# Exploring a nanobody interface with a DUF3343 protein

The target is a DUF3343 domain-containing protein from Heliomicrobium.

Target sequence: MITFLSPQEAMAAEDRLKAETICCLVVPTPRELGEGCGLSIRIFPGDVERCRGVLGKGSIKARFYAWNGQTAHWREIFGEKPLHLLPGREKC

Starting nanobody, numbered sequentially along the chain: QVQLQESGGGLVQAGGSLRLSCAASGITDKTLFMAWYRQTPGKQRERIAIIVFDGNTFYVDSVKGRFTISRDDAKNTMYLQMNSLIPEDTAVYYCNLRLFGGDSSHKFWGRGTQVTVSS

Structure prediction before any mutation:
């Protein structure tokens, strides 16, 4: 999950990720992540580092979160590799 | 099927005002956001204003303070109030809608309405 400070940044991020052929989906920000603009981007865990690169080149400020199914909470990640692929990868 | 229809475009003198409308029909799910884009010949379509499902609004700097996005949920209609128009605002204006829980096929576009600002 990628969160943003504004919907303009969320939409600019979607445009850049899709231009790089990265599977992504704009979704409502989960309530527990309640920071920023109400729009977030869902991505496959395997694409985290690629997304950081693409958004960094675009100077888009974003925060990255991974779902922890054991605790049922989002956790911010800082350059970590995702452990597993999320269900619904084919949704894109 | 979702259909979007823009109206309210036309010719206006610089310093004037227009109000664009985007009427949506066939909505089956909650709307995630609605947005206004504009396009001038030979340029890519530019996103200029967004209204999110929670009521938050955002604008590009070139229209901030002059344009106001709003919606009427009872009528499923979005508006763009355009004040203090300048010739650089001349473009085709498109409305855009995104539904909850969708993939890329949940993007819907209107046909566009021409706005021409004369000096």

All structures and binding effects here are computed, not measured.

## Aromatic contacts and a salt bridge

Round 1. What happens when the binder changes L to M at position 32, F to V at position 33 and F to Y at position 58?

Result: Predicted binding is about the same, so the starting design remains the template, the best design so far. In CDR1, M32 loses leucine's contacts with target V26, V27, P28 and L39, while V33 still meets target M11 and L39. In CDR2, Y58 keeps target S6 and P7 but loses C37. New CDR3 packing against target V26 and V27 may compensate.

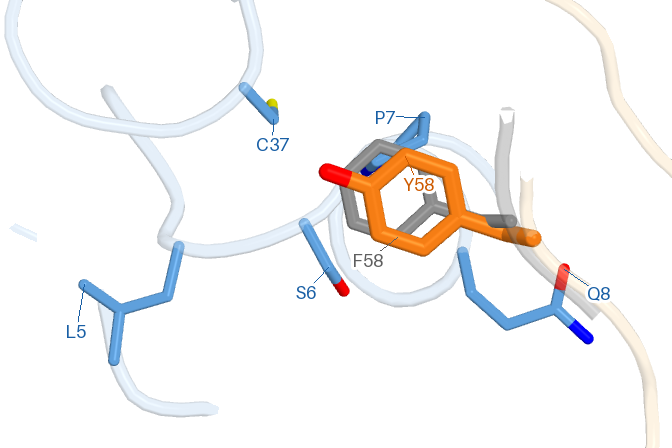
F to Y at position 58 near target S6, P7 and C37, with the old side chain gray, the new one orange and target residues blue. Here and below, any dashes link polar atoms that lie close in one sampled model; the description keeps to bonds found in a majority of the models.

Round 2. What follows from V to W at position 52, R to H at position 98 and G to F at position 102?

Result: Predicted binding is far weaker, and the template stays. No reliable arrangement of the complex emerges. Tryptophan may crowd the spot where binder V52 meets target P7 and L39, and the mostly neutral histidine is a poor substitute for binder R98 in its salt bridge to target E14.

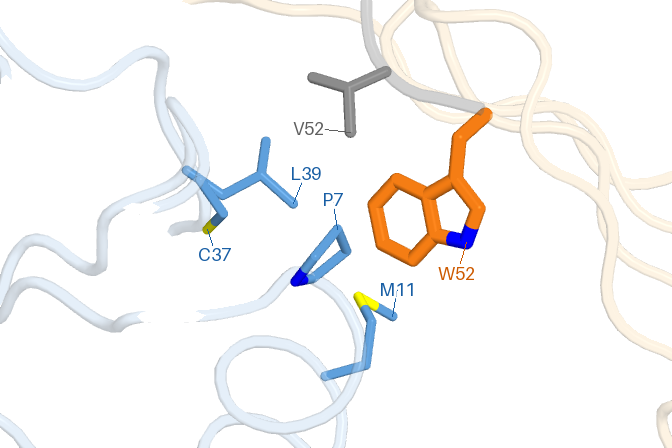
V to W at position 52, with target P7, M11, C37 and L39.

Round 3. How about Y to W at position 59, R to D at position 98 and D to P at position 103?

Result: The set is expected to hurt greatly and is dropped. The binder's placement is uncertain, but aspartate at position 98 would plausibly repel target E14, which arginine attracts. Proline could also distort CDR3.

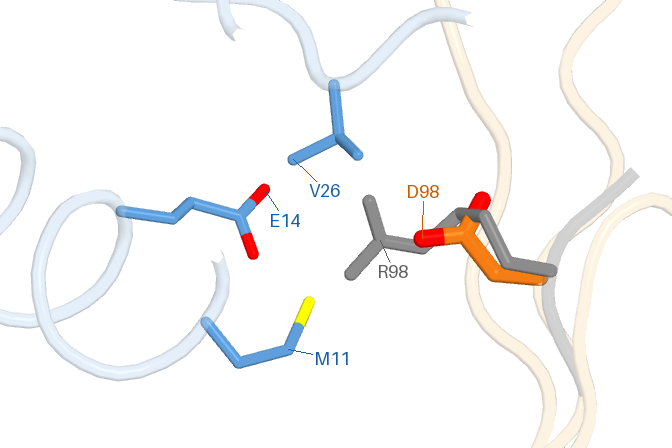
R to D at position 98, overlaid on the template's pose, with target M11, E14 and V26.

## Along the target strand

Round 4. What is the effect of D to N at position 54, F to Y at position 100 and D to Y at position 103?

Result: The modelled interaction gets stronger, and this becomes the template. Binder D54 only grazes target G38, whereas N54, whose amide can donate a hydrogen bond, bonds to the backbone of target C37. Binder Y100 extends the ring's contact from target P28 to L25 and V27, while Y103 stays peripheral. Binder R98 also settles against target V26, near the similarly charged K18. No single replacement can be credited.

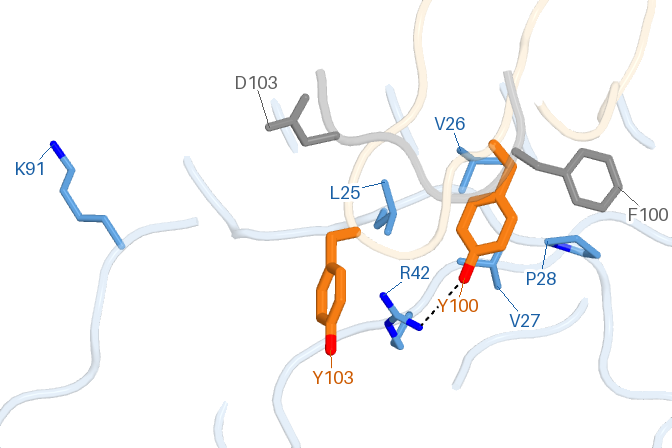
F to Y at position 100 and D to Y at position 103, with target L25, V27, P28 and R42.

Round 5. What comes of Y to I at position 59 and Y to W at position 100?

Result: The pair is predicted to be harmless, though it is not adopted. Binder W100 keeps target P28 but loses L25 and V27, and I59 gives up a faint touch on target Q8. A new salt bridge from binder R47 to target D15 may offset this.

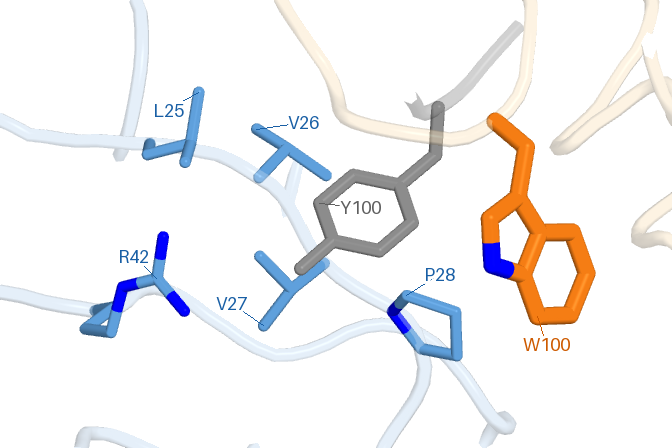
Y to W at position 100, with target L25, V27 and P28.

Round 6. How does the design respond to L to Q at position 32, F to Y at position 33 and Y to A at position 103?

Result: The modelled interaction gets much weaker, so the template stands. The variant cannot be placed with confidence. In the template, L32 and F33 cover the nonpolar target residues M11, V26, P28 and L39, where added polar groups may be costly to bury.

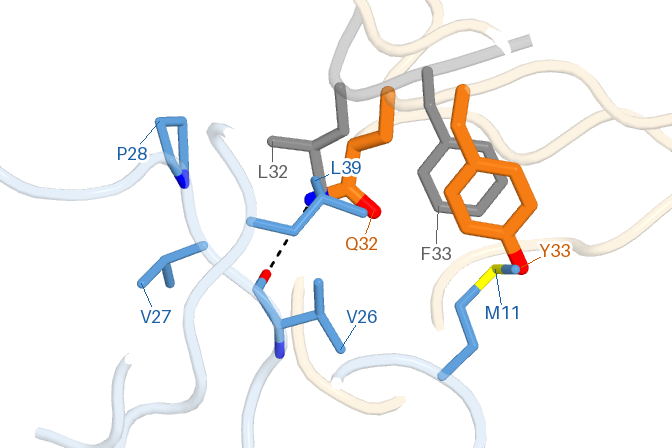
L to Q at position 32 and F to Y at position 33, with target M11, V26, P28 and L39.

Round 7. What about N to S at position 54, Y to Q at position 59 and R to H at position 98?

Result: This combination is predicted to be harmful and is discarded. The shorter binder S54 loses the hydrogen bond to target C37, and H98 only brushes target E14 and V26. New salt bridges, from binder K107 to target E14 and binder R47 to target D15, apparently fail to make up the difference.

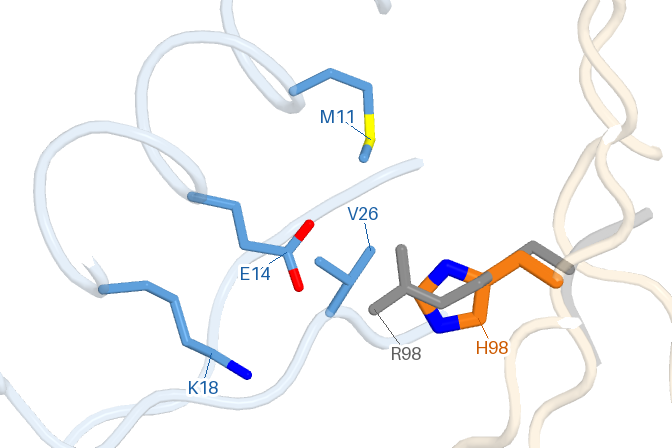
R to H at position 98, with target E14, K18 and V26.

Round 8. Where do Y to L at position 59, Y to F at position 100 and G to E at position 102 lead?

Result: Predicted binding is essentially unchanged, and the template is kept. Binder F100 lets go of target L25 but still lies against V27 and P28, and E102 loses glycine's backbone hydrogen bond to target R42. Neither that bond nor the hydroxyl of binder Y100 appears essential.

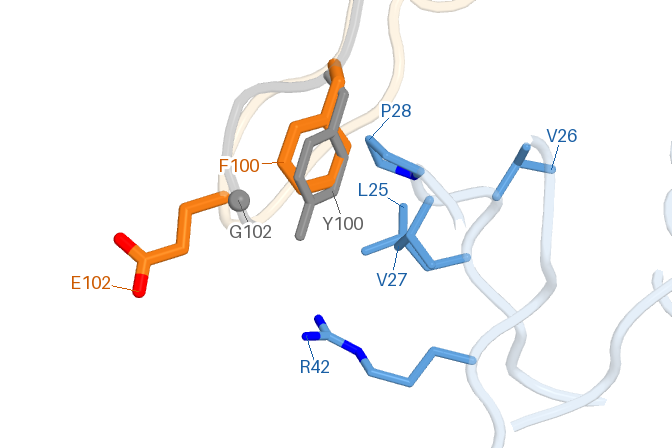
Y to F at position 100 and G to E at position 102, with target L25, V27, P28 and R42.

Round 9. What if the replacements are I to V at position 50, Y to F at position 100 and G to S at position 102?

Result: Predicted binding is weaker, and none is retained. Binder V50 keeps target P7 and adds M11, S102 loses the bond to target R42, and F100 holds only target P28. Since round 8 tolerates F100, its companions here may be responsible, perhaps by loosening CDR3's fit along the strand.

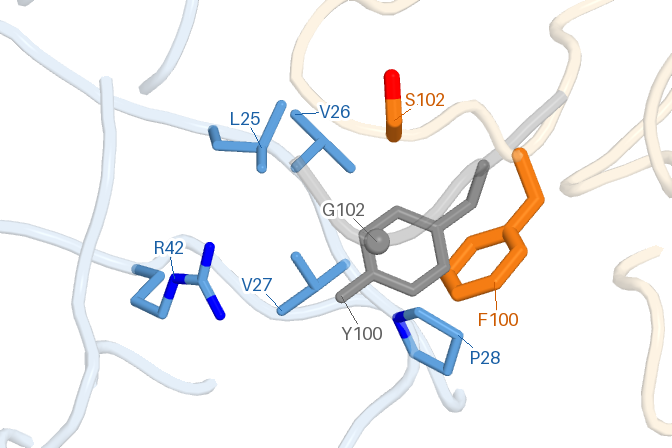
Y to F at position 100 and G to S at position 102, with target L25, V27, P28 and R42.

## CDR2 and its surroundings

Round 10. What do T to I at position 57 and G to N at position 101 do?

Result: Together they are expected to help, and both enter the template. Neither position contacts the target steadily, before or after. Elsewhere, binder R47 pairs with target D15 and binder S105 hydrogen-bonds to the backbone of target V26, while some packing is lost. The effect may come indirectly through loop shape, but the contacts do not settle it.

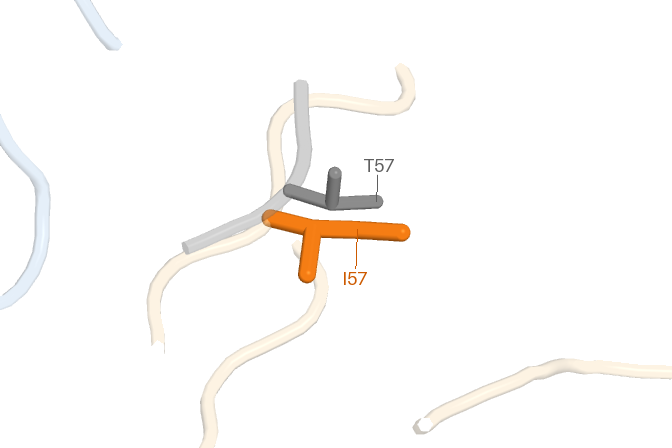
T to I at position 57, with no target residue near enough to draw.

Round 11. How do V to L at position 52, F to Y at position 53 and S to T at position 105 fare?

Result: Predicted binding is stronger, giving a new template. Binder Y53 preserves the ring's packing against target P28 and G38 and adds hydrogen bonds to the backbone of target T29 and G38, plausibly through its hydroxyl. Binder L52 trades target P7 for C37 while keeping L39. These gains seem to outweigh losses that include the hydrogen bond from position 105 to target V26.

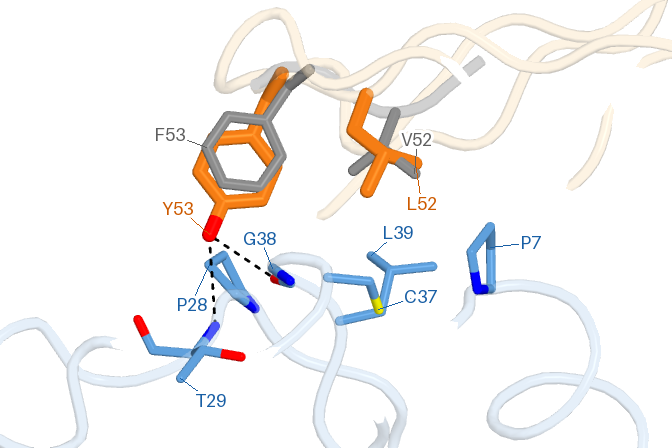
F to Y at position 53 and V to L at position 52, with target P28, T29, C37, G38 and L39.

Round 12. What happens with Y to P at position 53 and T to G at position 105?

Result: The pair is predicted to be very harmful and is left behind. Binder P53 has none of tyrosine's packing or hydrogen bonds. Position 105 makes only glancing contact either way, so losing the tyrosine is the likelier cause.

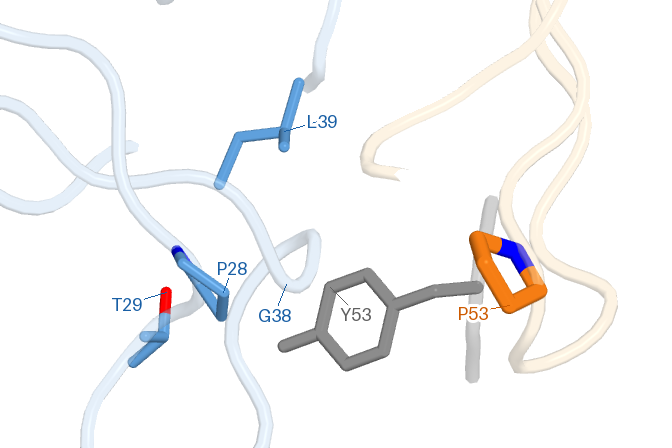
Y to P at position 53, with target P28, T29 and G38.

Round 13. What follows from N to I at position 54, N to D at position 56 and Y to P at position 100?

Result: Predicted binding falls sharply, and the template is unchanged. With no dependable model of the complex, the old contacts are the only guide. Binder N54 and N56 both hydrogen-bond to the backbone of target C37, and their replacements lack side-chain donors. Proline also removes the aromatic ring lying over target V27 and P28.

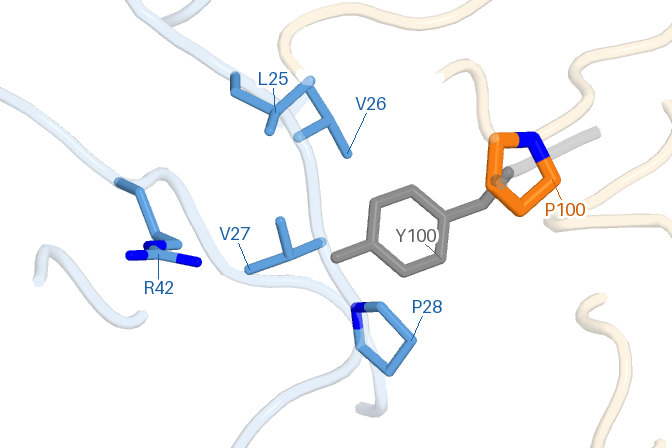
Y to P at position 100, with target L25, V27 and P28.

Round 14. And N to D at position 56 with R to S at position 98?

Result: The modelled interaction gets far weaker, so neither is kept. Binder S98 loses the salt bridge to target E14 and the packing against V26. Binder D56 no longer bonds to target C37, nor does the nearby N54. As in round 7, binder K107 picks up target E14 without rescuing the design.

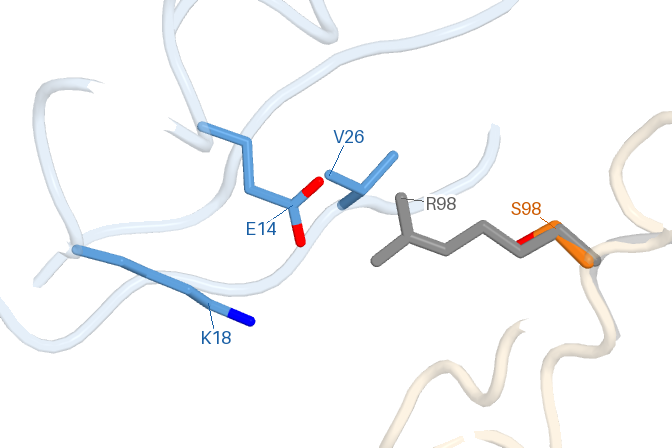
R to S at position 98, with target E14, K18 and V26.

## Facing the target helix

Round 15. What is the effect of L to F at position 52 and F to L at position 58?

Result: The swap is expected to hurt badly, and the template stays. Binder F52 shifts from target C37 to P7, while L58 leaves target S6, P7 and C37 for Q8. Binder N54 loses its hydrogen bond too. Both positions remain hydrophobic, which suggests that shape matters here.

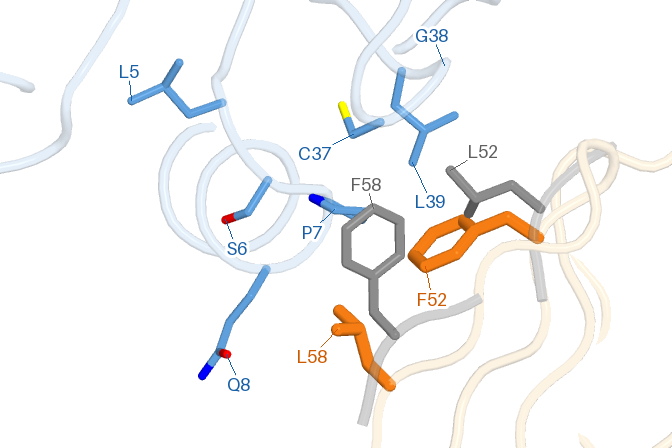
L to F at position 52 and F to L at position 58, with target S6, P7, Q8, C37 and L39.

Round 16. What comes of F to D at position 33, I to L at position 50 and G to I at position 102?

Result: Predicted binding is much weaker, and the set is dropped. How this variant would sit is unclear. A charge in place of binder F33, against nonpolar target M11 and L39, is a likely problem, though the other replacements may contribute.

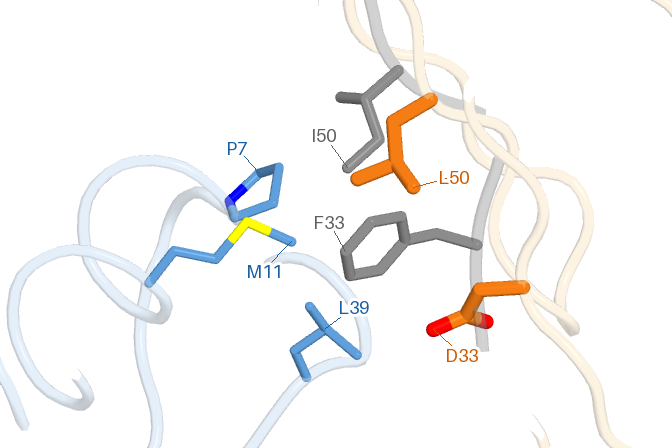
I to L at position 50 and F to D at position 33, with target P7, M11 and L39.

## The interface as a whole

The best design is the template from round 11, whose predicted binding is far stronger than the starting nanobody's. It carries L52, Y53, N54, I57, Y100, N101, Y103 and T105, and its interface is modelled with confidence.

Final sequence: QVQLQESGGGLVQAGGSLRLSCAASGITDKTLFMAWYRQTPGKQRERIAIILYNGNIFYVDSVKGRFTISRDDAKNTMYLQMNSLIPEDTAVYYCNLRLYNGYSTHKFWGRGTQVTVSS

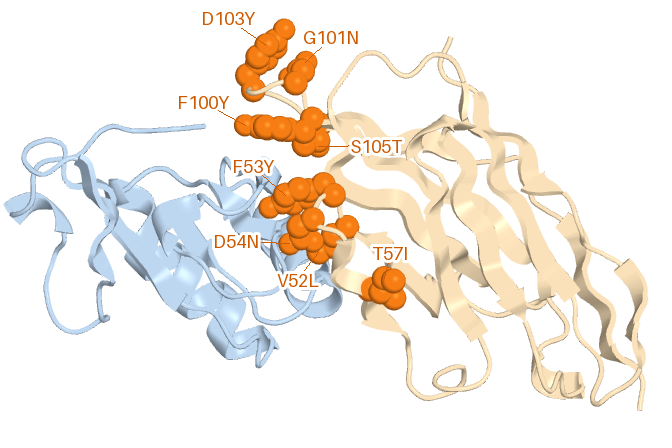
The final complex, with the target pale blue, the binder pale orange and the changed side chains as orange spheres.

The predictions favor hydrophobic binder residues at positions 32, 33, 50 and 52 over target P7, M11, P28 and L39, with aromatic rings at position 58, against target P7, and position 100, against target P28. They also favor hydrogen bonds to the target's loop backbone, from binder Y53 to T29 and G38, and from binder N54 and N56 to C37. Arginine is preferred at position 98, opposite target E14, since every variant lacking it fares worse.

Because the replacements come in groups, these preferences are inferences. With that caution, the predictions argue against polar or charged groups at binder positions 32 and 33, aromatic bulk at 52, aspartate at 56, and proline in place of the rings at 53 and 100.